# A minibinder against the DUF2262 domain-containing protein of Halomonas venusta

The target is a DUF2262 domain-containing protein from Halomonas venusta, and the sequence used may be one domain of it.

Target sequence: MNHPILGQLVSKEAEISSFEGEVIIDGSNVGLNIELDSAPQDQVLMLAEKVVASISILQDKAAAIVSRDLLEAYNSGWNEYDEVQEDGSTKAVVNPKLDSNQFISQFELDSISICGADCVEFWYKPNDLFWGHSVFVTSFDGLEFKDANAQMFG

The site comprises a target strand running from Glu80 to Gln85 and nearby loops carrying Gly77, Trp78, Asp128, Trp131, Gly132 and His133. The binder is a 65-residue miniprotein whose fourth strand pairs with the target strand through backbone hydrogen bonds.

Starting binder sequence: SNPRVKVAELRKDGNTLEVKIKVYKGSYIVFAFMFRPDGTSSIRPIFIPDLEDAIKVIEKVLAEQ

Computed backbone of the complex, before any changes:
């Protein structure tokens, strides 16, 4: 379907309960994934439309959640690693601890997922901070992001 | 995407060691996750450029338990 604000949305499977598309955010293509999850289509598409329209504010909310849930994990474990040398020996590497602004600056929005009437996910590529894992923020209360968390995936 | 593949799990004294491997930027990362009875956990990433060395690293990590 061609949505007047979300652009072209393509059904992912034979069922019409899921769609994928792309939106432009700050000059970059960002994936858009929509699952109806037994909610009315117009309601779910309206949530997606509001997310895109408010994206700058919502990214600020999501960044706070990423820092709240994952910054200490980075600074206390993921910033340190062992590196195996060519001769089989190991070398400990400790990357500097980051403050919240430095940490968030490494995150690039990759895609947005909408699931039903209330679930919003932002998926990030966190550069090398988490060794090829993605990070996602899930809001369970739509645009509010008060019932929300950040997790690693990979 | 390149998901982590769990290669081992050891349980001892209420601790759980999970060992996983991931290919990342042409190298191998071995992750040693320790989960403790008090609900805390820790992670030790090990960066290895060569697969044969990654296998040796996994064996070494498991033997240290």
């Amino acid at each position: 379907m061609n949505h007047p604000i979300l652009g072209q949305l393509v059904s992912k499977e034979a069922e019409i309960s899921s769609f994928e598309g792309e939106v432009i955010i700050d000059g970059s293509n960002v994936g858009l994934n929509i699952e109806l999850d037994s909610a009315p289509q117009d309601q779910v598409l309206m949530l997606a439309e509001k997310v895109v329209a408010s994206i700058s504010i919502l990214q600020d909310k999501a960044a706070a959640i990423v820092s709240r849930d994952l910054l200490e994990a980075y600074n206390s474990g993921w910033n340190e690693y062992d590196e195996v040398q060519e001769d089989g020996s190991t070398k400990a590497v400790v990357n500097p601890k980051l403050d919240s602004n430095q940490f968030i600056s490494q995150f690039e929005l990759d895609s947005i997922s909408i699931c039903g009437a209330d679930c919003v996910e932002f998926w990030y590529k966190p550069n090398d901070l988490f060794w090829g894992h993605s990070v996602f923020v899930t809001s369970f209360d739509g645009l509010e992001f008060k019932d929300a968390n950040a997790q690693m995936f990979g | 995407s390149n998901p982590r593949v769990k290669v081992a799990e050891l349980r001892k004294d209420g601790n759980t060691l999970e060992v996983k491997i991931k290919v990342y930027k042409g190298s191998y990362i071995v992750f040693a996750f320790m989960f403790r009875p008090d609900g805390t956990s820790s992670i030790r990433p090990i960066f290895i450029p060569d697969l044969e060395d990654a296998i040796k690293v996994i064996e070494k990590v498991l033997a240290e338990q």

All structures and binding outcomes here are computed, not measured in a laboratory. Each design makes one change to the parent sequence, the best-ranked binder up to that point, and is compared with it.

## 1. Tyr24Gln

Binder Tyr24, on strand 2, hydrogen-bonds to target Asp128 and lies against Asp128, Trp131 and Gly132. With Tyr24Gln, the modelled complex seems far more loosely bound. The variant cannot be placed reliably on the target, so its contacts are unknown, but losing the aromatic ring is a plausible cause. Tyr24 stays.

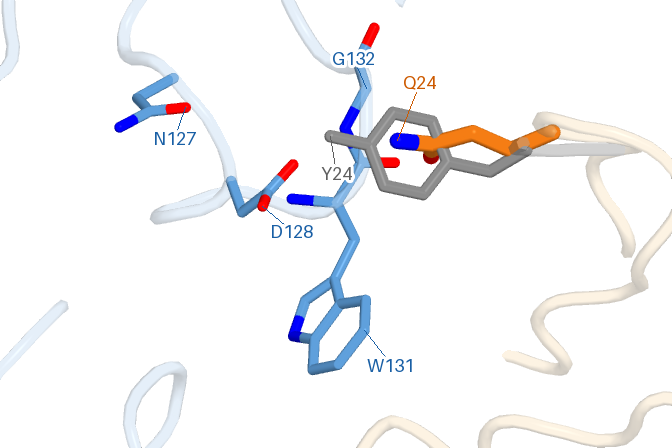
Tyr24Gln is overlaid on the parent's pose, with the old side chain gray, the new one orange and target Asn127, Asp128, Trp131 and Gly132 blue. In every panel, a dashed line is a polar contact in that particular model; the text follows the consensus of the predictions, so the two can differ.

## 2. Ile46Phe

Binder Ile46, on strand 4, rests against target Asp82. If the binder takes on Ile46Phe, its engagement with the target is predicted to be enhanced. Phe46 touches the same residue, while binder Arg4 loses contact with target Gly154, so the contacts do not explain the gain. Phe46 enters the parent sequence.

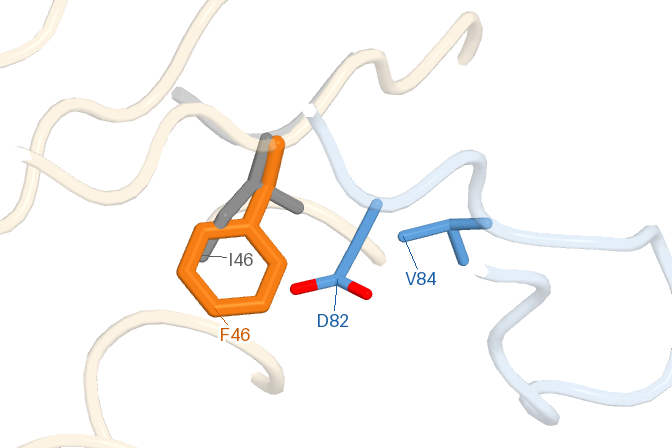
Ile46Phe is shown beside target Asp82 and Val84.

## 3. Ile48Trp

Further along strand 4, binder Ile48 contacts target Val84. In the prediction, Ile48Trp renders the binder much less sticky toward the target. No dependable bound arrangement emerges. The indole may be too bulky for the space isoleucine fills, and the change is dropped.

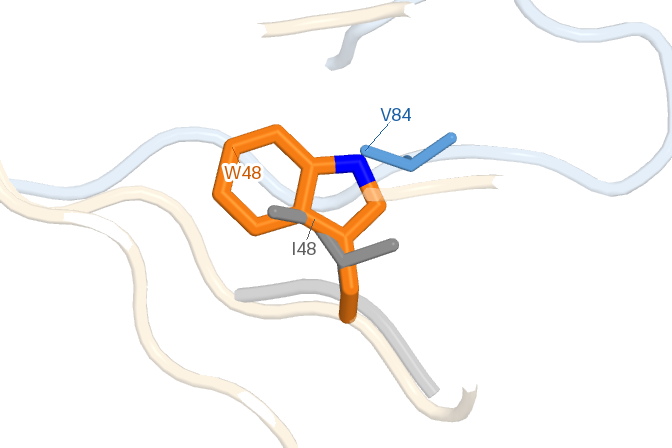
Ile48Trp is shown with target Val84.

## 4. Phe47Lys

Binder Phe47, on strand 4, meets target Tyr81 and Trp131 and forms backbone hydrogen bonds with Asp82 and Val84. Phe47Lys is computationally classified as strongly affinity-enhancing. Lysine keeps these contacts and adds a salt bridge to target Glu83, while binder Pro49 settles against Val84. Its hydrocarbon stem probably stands in for the ring while its charged tip complements the acidic strand. Lys47 is carried forward.

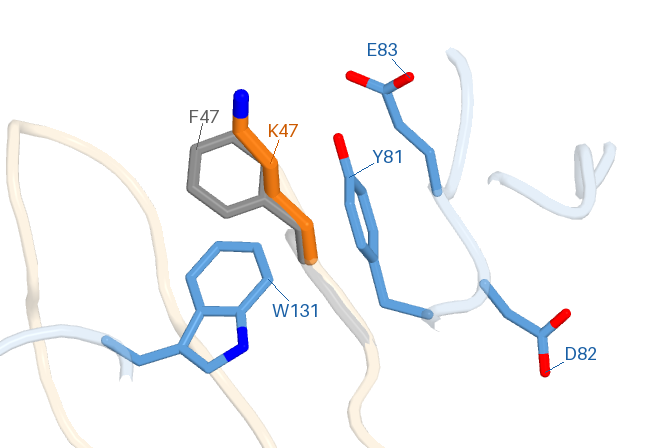
Phe47Lys appears among target Tyr81, Asp82, Glu83 and Trp131.

## 5. Lys47Val

Binder Lys47 now lies along target Tyr81 and Trp131 and pairs with Glu83. With Lys47Val, the predicted complex seems more loosely bound. Valine retains the aromatic contacts and backbone bonds, but the salt bridge goes, as does binder Pro49's contact with target Val84. A new bridge from binder Arg44 to target Glu80 apparently does not compensate for the missing charge. Lys47 stays.

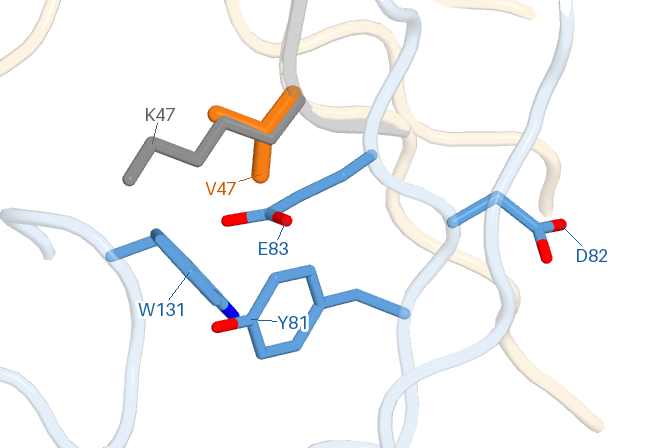
Lys47Val is shown with target Tyr81, Asp82, Glu83 and Trp131.

## 6. Pro45Ile

Binder Pro45, on strand 4, touches target Glu80 and Tyr81 and shares a backbone hydrogen bond with Asp82. With isoleucine here, engagement is expected to be enhanced. Ile45 keeps the backbone bond and contacts target Trp78, Tyr81 and Trp131, although binder Tyr24 eases away from Asp128. The branched, nonpolar side chain likely fills this aromatic patch better than proline. Ile45 joins the parent sequence.

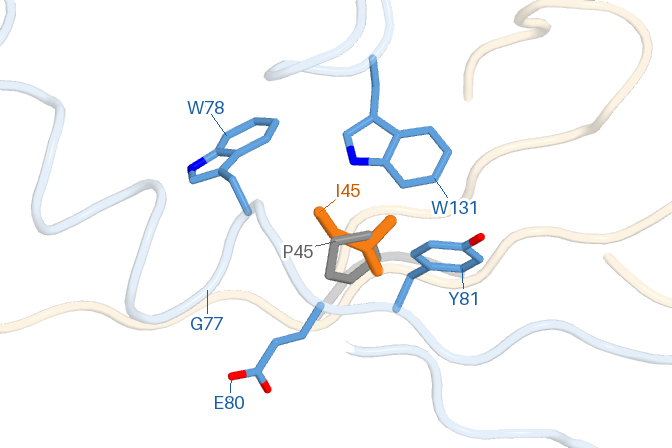
Pro45Ile is shown among target Gly77, Trp78, Glu80, Tyr81 and Trp131.

## 7. Asp53Leu

Asp53, on the binder's helix, only grazes target Val84 and Gln85. Asp53Leu leaves the modelled binder no more or less sticky. Leu53 and binder Pro49 both gain contact with target Glu86, but nonpolar contact with a peripheral acidic residue presumably offers little. The parent sequence is unchanged.

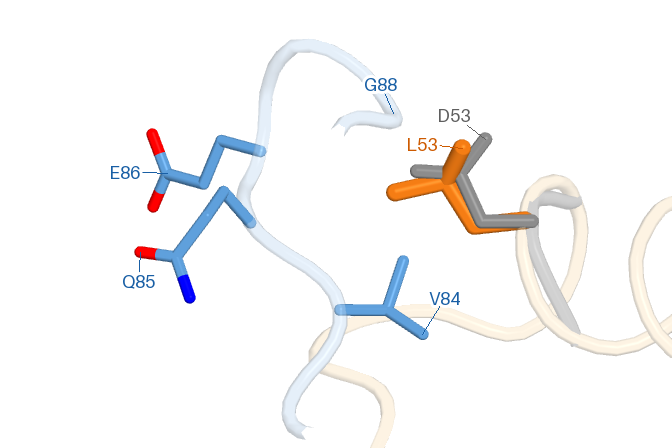
Asp53Leu is shown near target Val84, Gln85, Glu86 and Gly88.

## 8. Ile43Lys

Binder Ile43, on strand 4, sits against target Gly77 and Trp78. The predicted classification of Ile43Lys is affinity-reducing. Lysine still reaches Trp78 but loses Gly77 and finds no salt-bridge partner, which suggests that this spot prefers a branched, nonpolar group. Ile43 is kept.

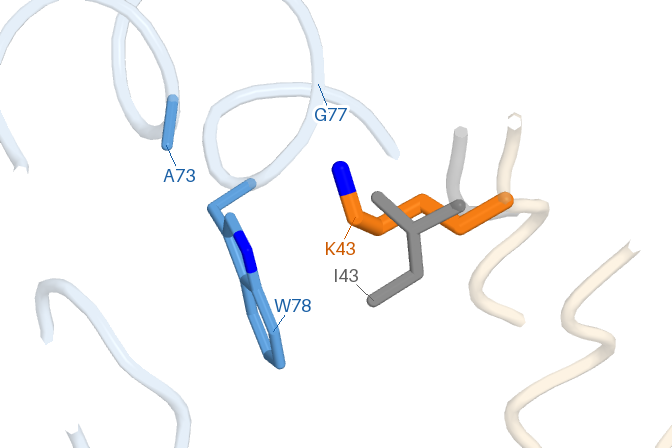
Ile43Lys appears with target Ala73, Gly77 and Trp78.

## 9. Tyr24Trp

In the parent sequence, Tyr24 hydrogen-bonds to target Asp128 and covers Trp131 and Gly132. With Tyr24Trp, the computed complex seems about as tightly bound. Tryptophan gives up the hydrogen bond but keeps the other contacts. Taken with the glutamine result, this suggests that aromatic packing matters more than the hydroxyl. Tyr24 remains.

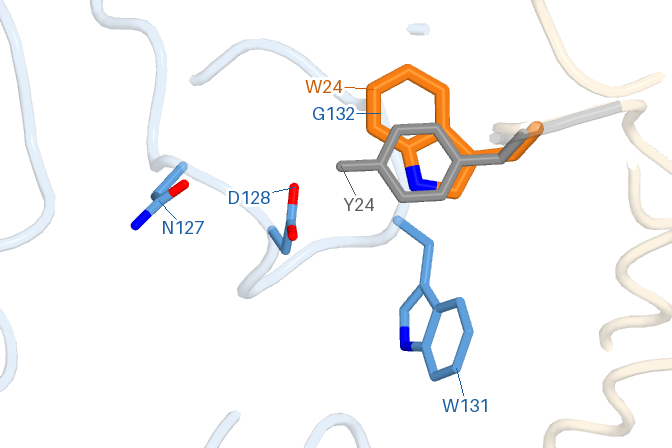
Tyr24Trp is shown with target Asn127, Asp128, Trp131 and Gly132.

## 10. Ile45Lys

Binder Ile45 nestles among target Trp78, Tyr81 and Trp131. If the binder takes on Ile45Lys, its engagement is predicted to be severely impaired. Lysine keeps those neighbours and adds hydrogen bonds to the backbone of target Gly77 and Glu80, but binder Lys47 and Pro49 lose their respective links to Glu83 and Val84. Burying a charge probably costs more than the new bonds return. Ile45 stays.

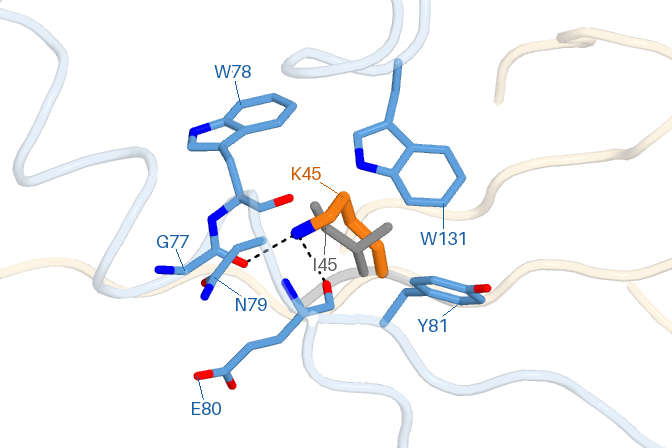
Ile45Lys is shown among target Gly77, Trp78, Glu80, Tyr81 and Trp131.

## 11. Ile43Val

This change removes one carbon from binder Ile43, which contacts target Gly77 and Trp78. In the model, Ile43Val makes the binder neither more nor less sticky. Valine holds both contacts, so a smaller branched side chain seems sufficient. The parent sequence keeps Ile43.

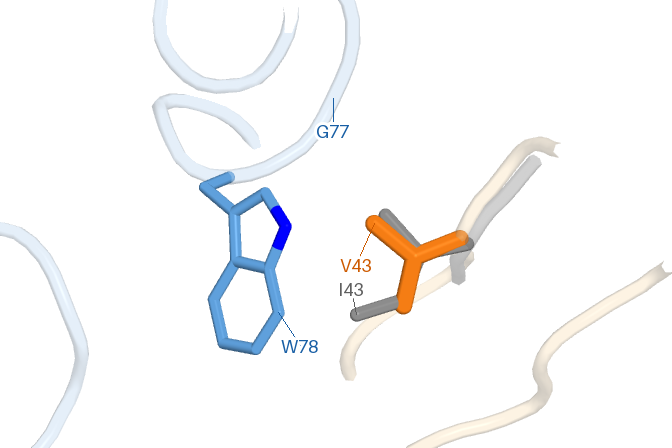
Ile43Val is shown beside target Gly77 and Trp78.

## 12. Asn2Gly

Asn2, in the binder's N-terminal loop, has no persistent contact with the target. Asn2Gly is predicted to be affinity-neutral. Glycine makes none either, consistent with a position outside the interface. The change is not adopted.

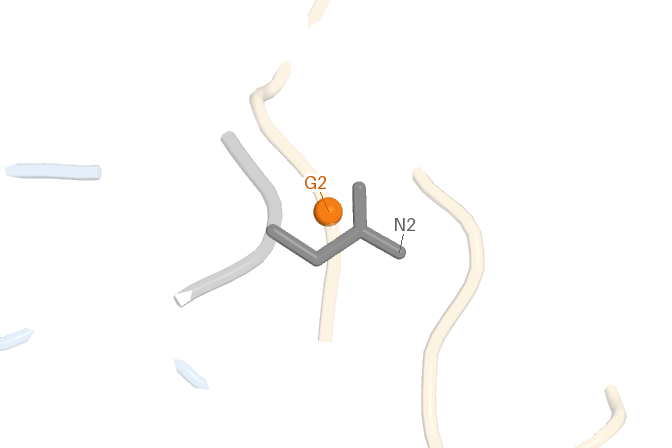
Asn2Gly is shown with no target residue near enough to draw.

## 13. Ile48Trp

Binder Ile48 still touches target Val84, and this change now comes in a parent sequence carrying Ile45 and Lys47. With Ile48Trp, the modelled complex seems far more loosely bound. Tryptophan reaches Val84, but binder Pro49 no longer does, and binder Lys47 loses its bridge to target Glu83. The large ring may disturb this end of the paired strands, which would also fit design 3. Ile48 stays.

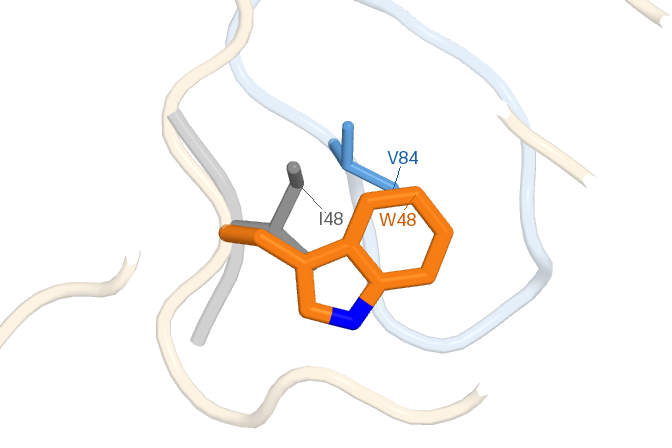
Ile48Trp appears next to target Val84.

## 14. Lys25Gly

Lys25, in a binder loop, forms a salt bridge with target Asp128. With Lys25Gly, engagement is expected to be preserved. Glycine has no lasting target contact, so the bridge appears to contribute little, perhaps because water competes for both charges. The parent sequence retains Lys25.

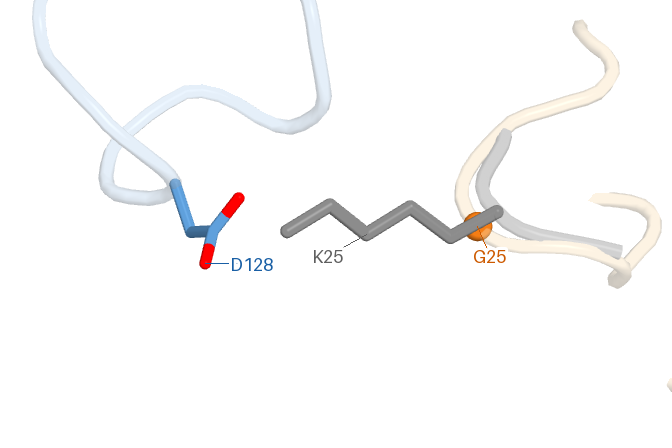
Lys25Gly is shown with target Asp128.

## 15. Lys56Glu

Lys56, on the binder's helix, makes no regular contact with the target. Lys56Glu leaves the binder's predicted stickiness about the same. Glutamate also stays clear, so the charge reversal is probably too remote to matter. It is not carried forward.

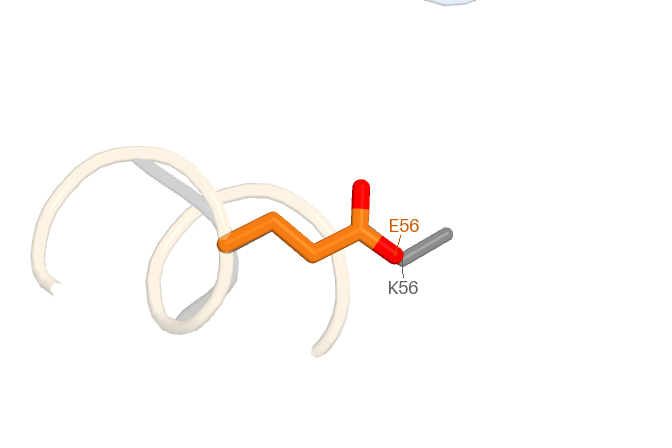
Lys56Glu is shown with no target residue in drawing range.

## 16. Ile45Tyr

This change puts a ring in place of binder Ile45, amid target Trp78, Tyr81 and Trp131. The computed classification of Ile45Tyr is strongly affinity-reducing. Tyrosine keeps those contacts, touches target Glu80, and hydrogen-bonds to Trp131 and the backbone of Trp78. The contacts alone do not explain the loss, though a large ring with a polar tip may fit only with strain. Ile45 is kept.

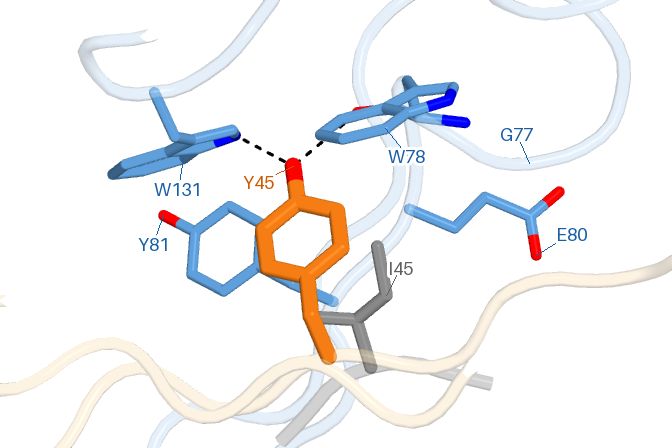
Ile45Tyr is shown among target Gly77, Trp78, Glu80, Tyr81 and Trp131.

## 17. Phe46Arg

Binder Phe46 lies against target Asp82. With Phe46Arg, the predicted complex seems more loosely bound. Despite its opposite charge, arginine only brushes Asp82 and forms no salt bridge, so lost packing is the likely cost. Phe46 stays.

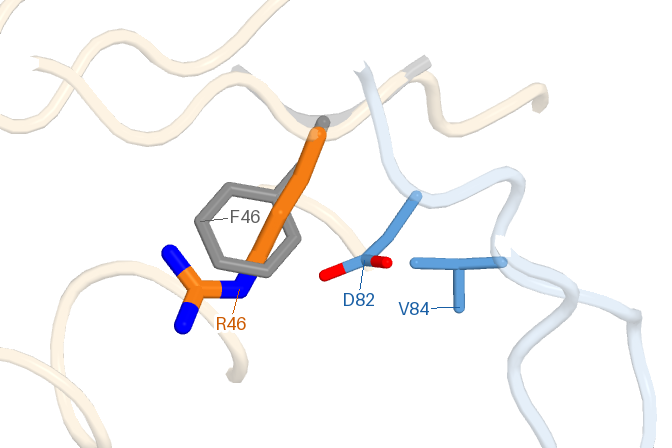
Phe46Arg is shown beside target Asp82 and Val84.

## 18. Lys47Arg

Binder Lys47 contacts target Tyr81 and bridges to Glu83. If the binder takes on Lys47Arg, its engagement is predicted to be preserved. Arginine keeps the Tyr81 contact and backbone bonds, and rests against Glu83 without a defined salt bridge. A long, positive side chain near that acid may be enough. Lys47 remains.

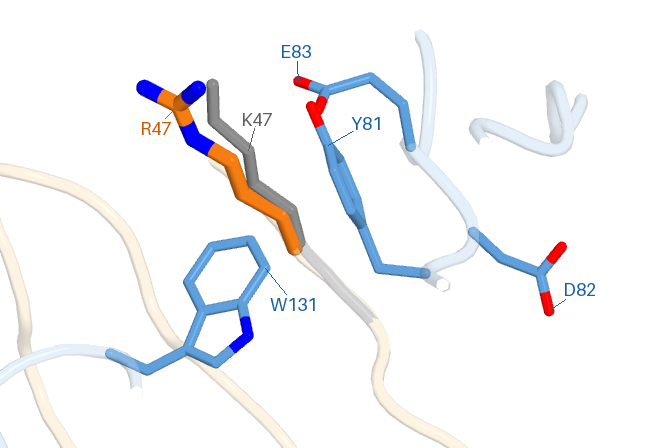
Lys47Arg appears with target Tyr81, Asp82, Glu83 and Trp131.

## 19. Arg4Ser

Arg4, in the binder's N-terminal loop, leans on target His133 and hydrogen-bonds to it and to the backbone of Gly154. In the prediction, Arg4Ser renders the binder stickier. Serine keeps only the Gly154 bond, while binder Lys22 trades contact with target Gly132 for a hydrogen bond to the backbone of Trp131. A smaller residue may let this region settle, though the contacts give no clear explanation. Ser4 is carried forward.

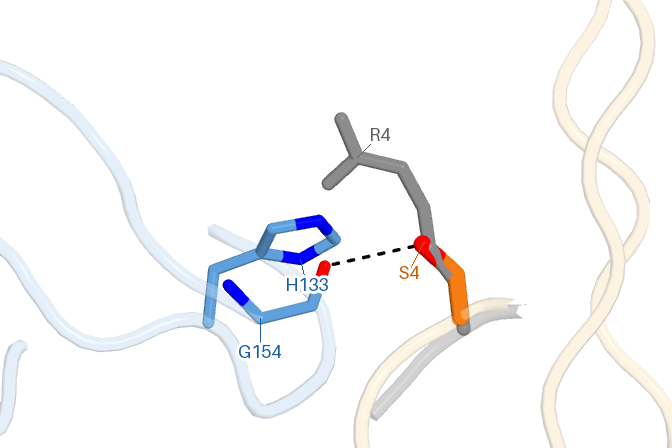
Arg4Ser is shown with target His133 and Gly154.

## The resulting binder

The best design overall is design 19, which carries Arg4Ser/Pro45Ile/Ile46Phe/Phe47Lys. Its predicted binding ranks far above that of the starting sequence, and its interface is modelled with confidence.

Final binder sequence: SNPSVKVAELRKDGNTLEVKIKVYKGSYIVFAFMFRPDGTSSIRIFKIPDLEDAIKVIEKVLAEQ

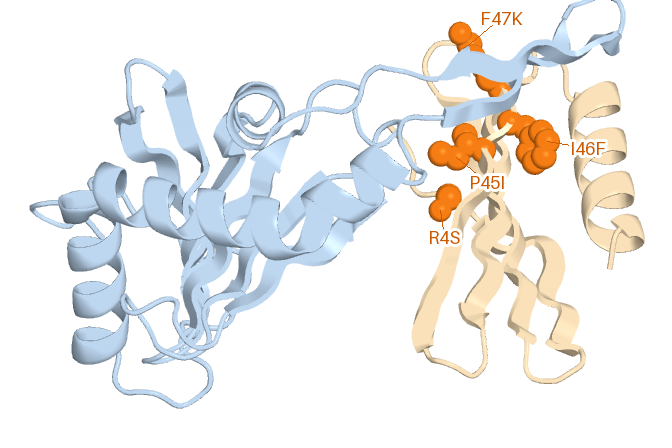
The whole final complex shows the target in pale blue and the binder in pale orange, with side chains that differ from the start as orange spheres.

## What this target wants from a binder

The predictions favor a binder strand that pairs with the backbone of target Asp82 and Val84 and matches its side chains to their neighbours. Binder position 43 suits isoleucine or valine against target Gly77 and Trp78, and position 45 suits isoleucine among Trp78, Tyr81 and Trp131. Phenylalanine does best of the residues tried at 46. Position 47 favors lysine or arginine near target Glu83, and position 48 favors isoleucine against Val84.

Beyond that strand, the models favor an aromatic ring at binder position 24, over target Trp131 and Gly132, and serine over arginine at position 4. Binder Ile29, Phe31 and Phe33 also cover the target's tryptophans, though no design tests them. The changes tried at binder positions 2, 25, 53 and 56 make little predicted difference.

The predictions argue against glutamine at binder position 24, lysine at 43 or 45, tyrosine at 45, arginine at 46, an uncharged residue at 47 and tryptophan at 48. Although the site is acidic, added positive charge is favored only at 47 among the positions tried, and extra hydrogen bonds at 45 do not make up for losing a well-fitting nonpolar side chain.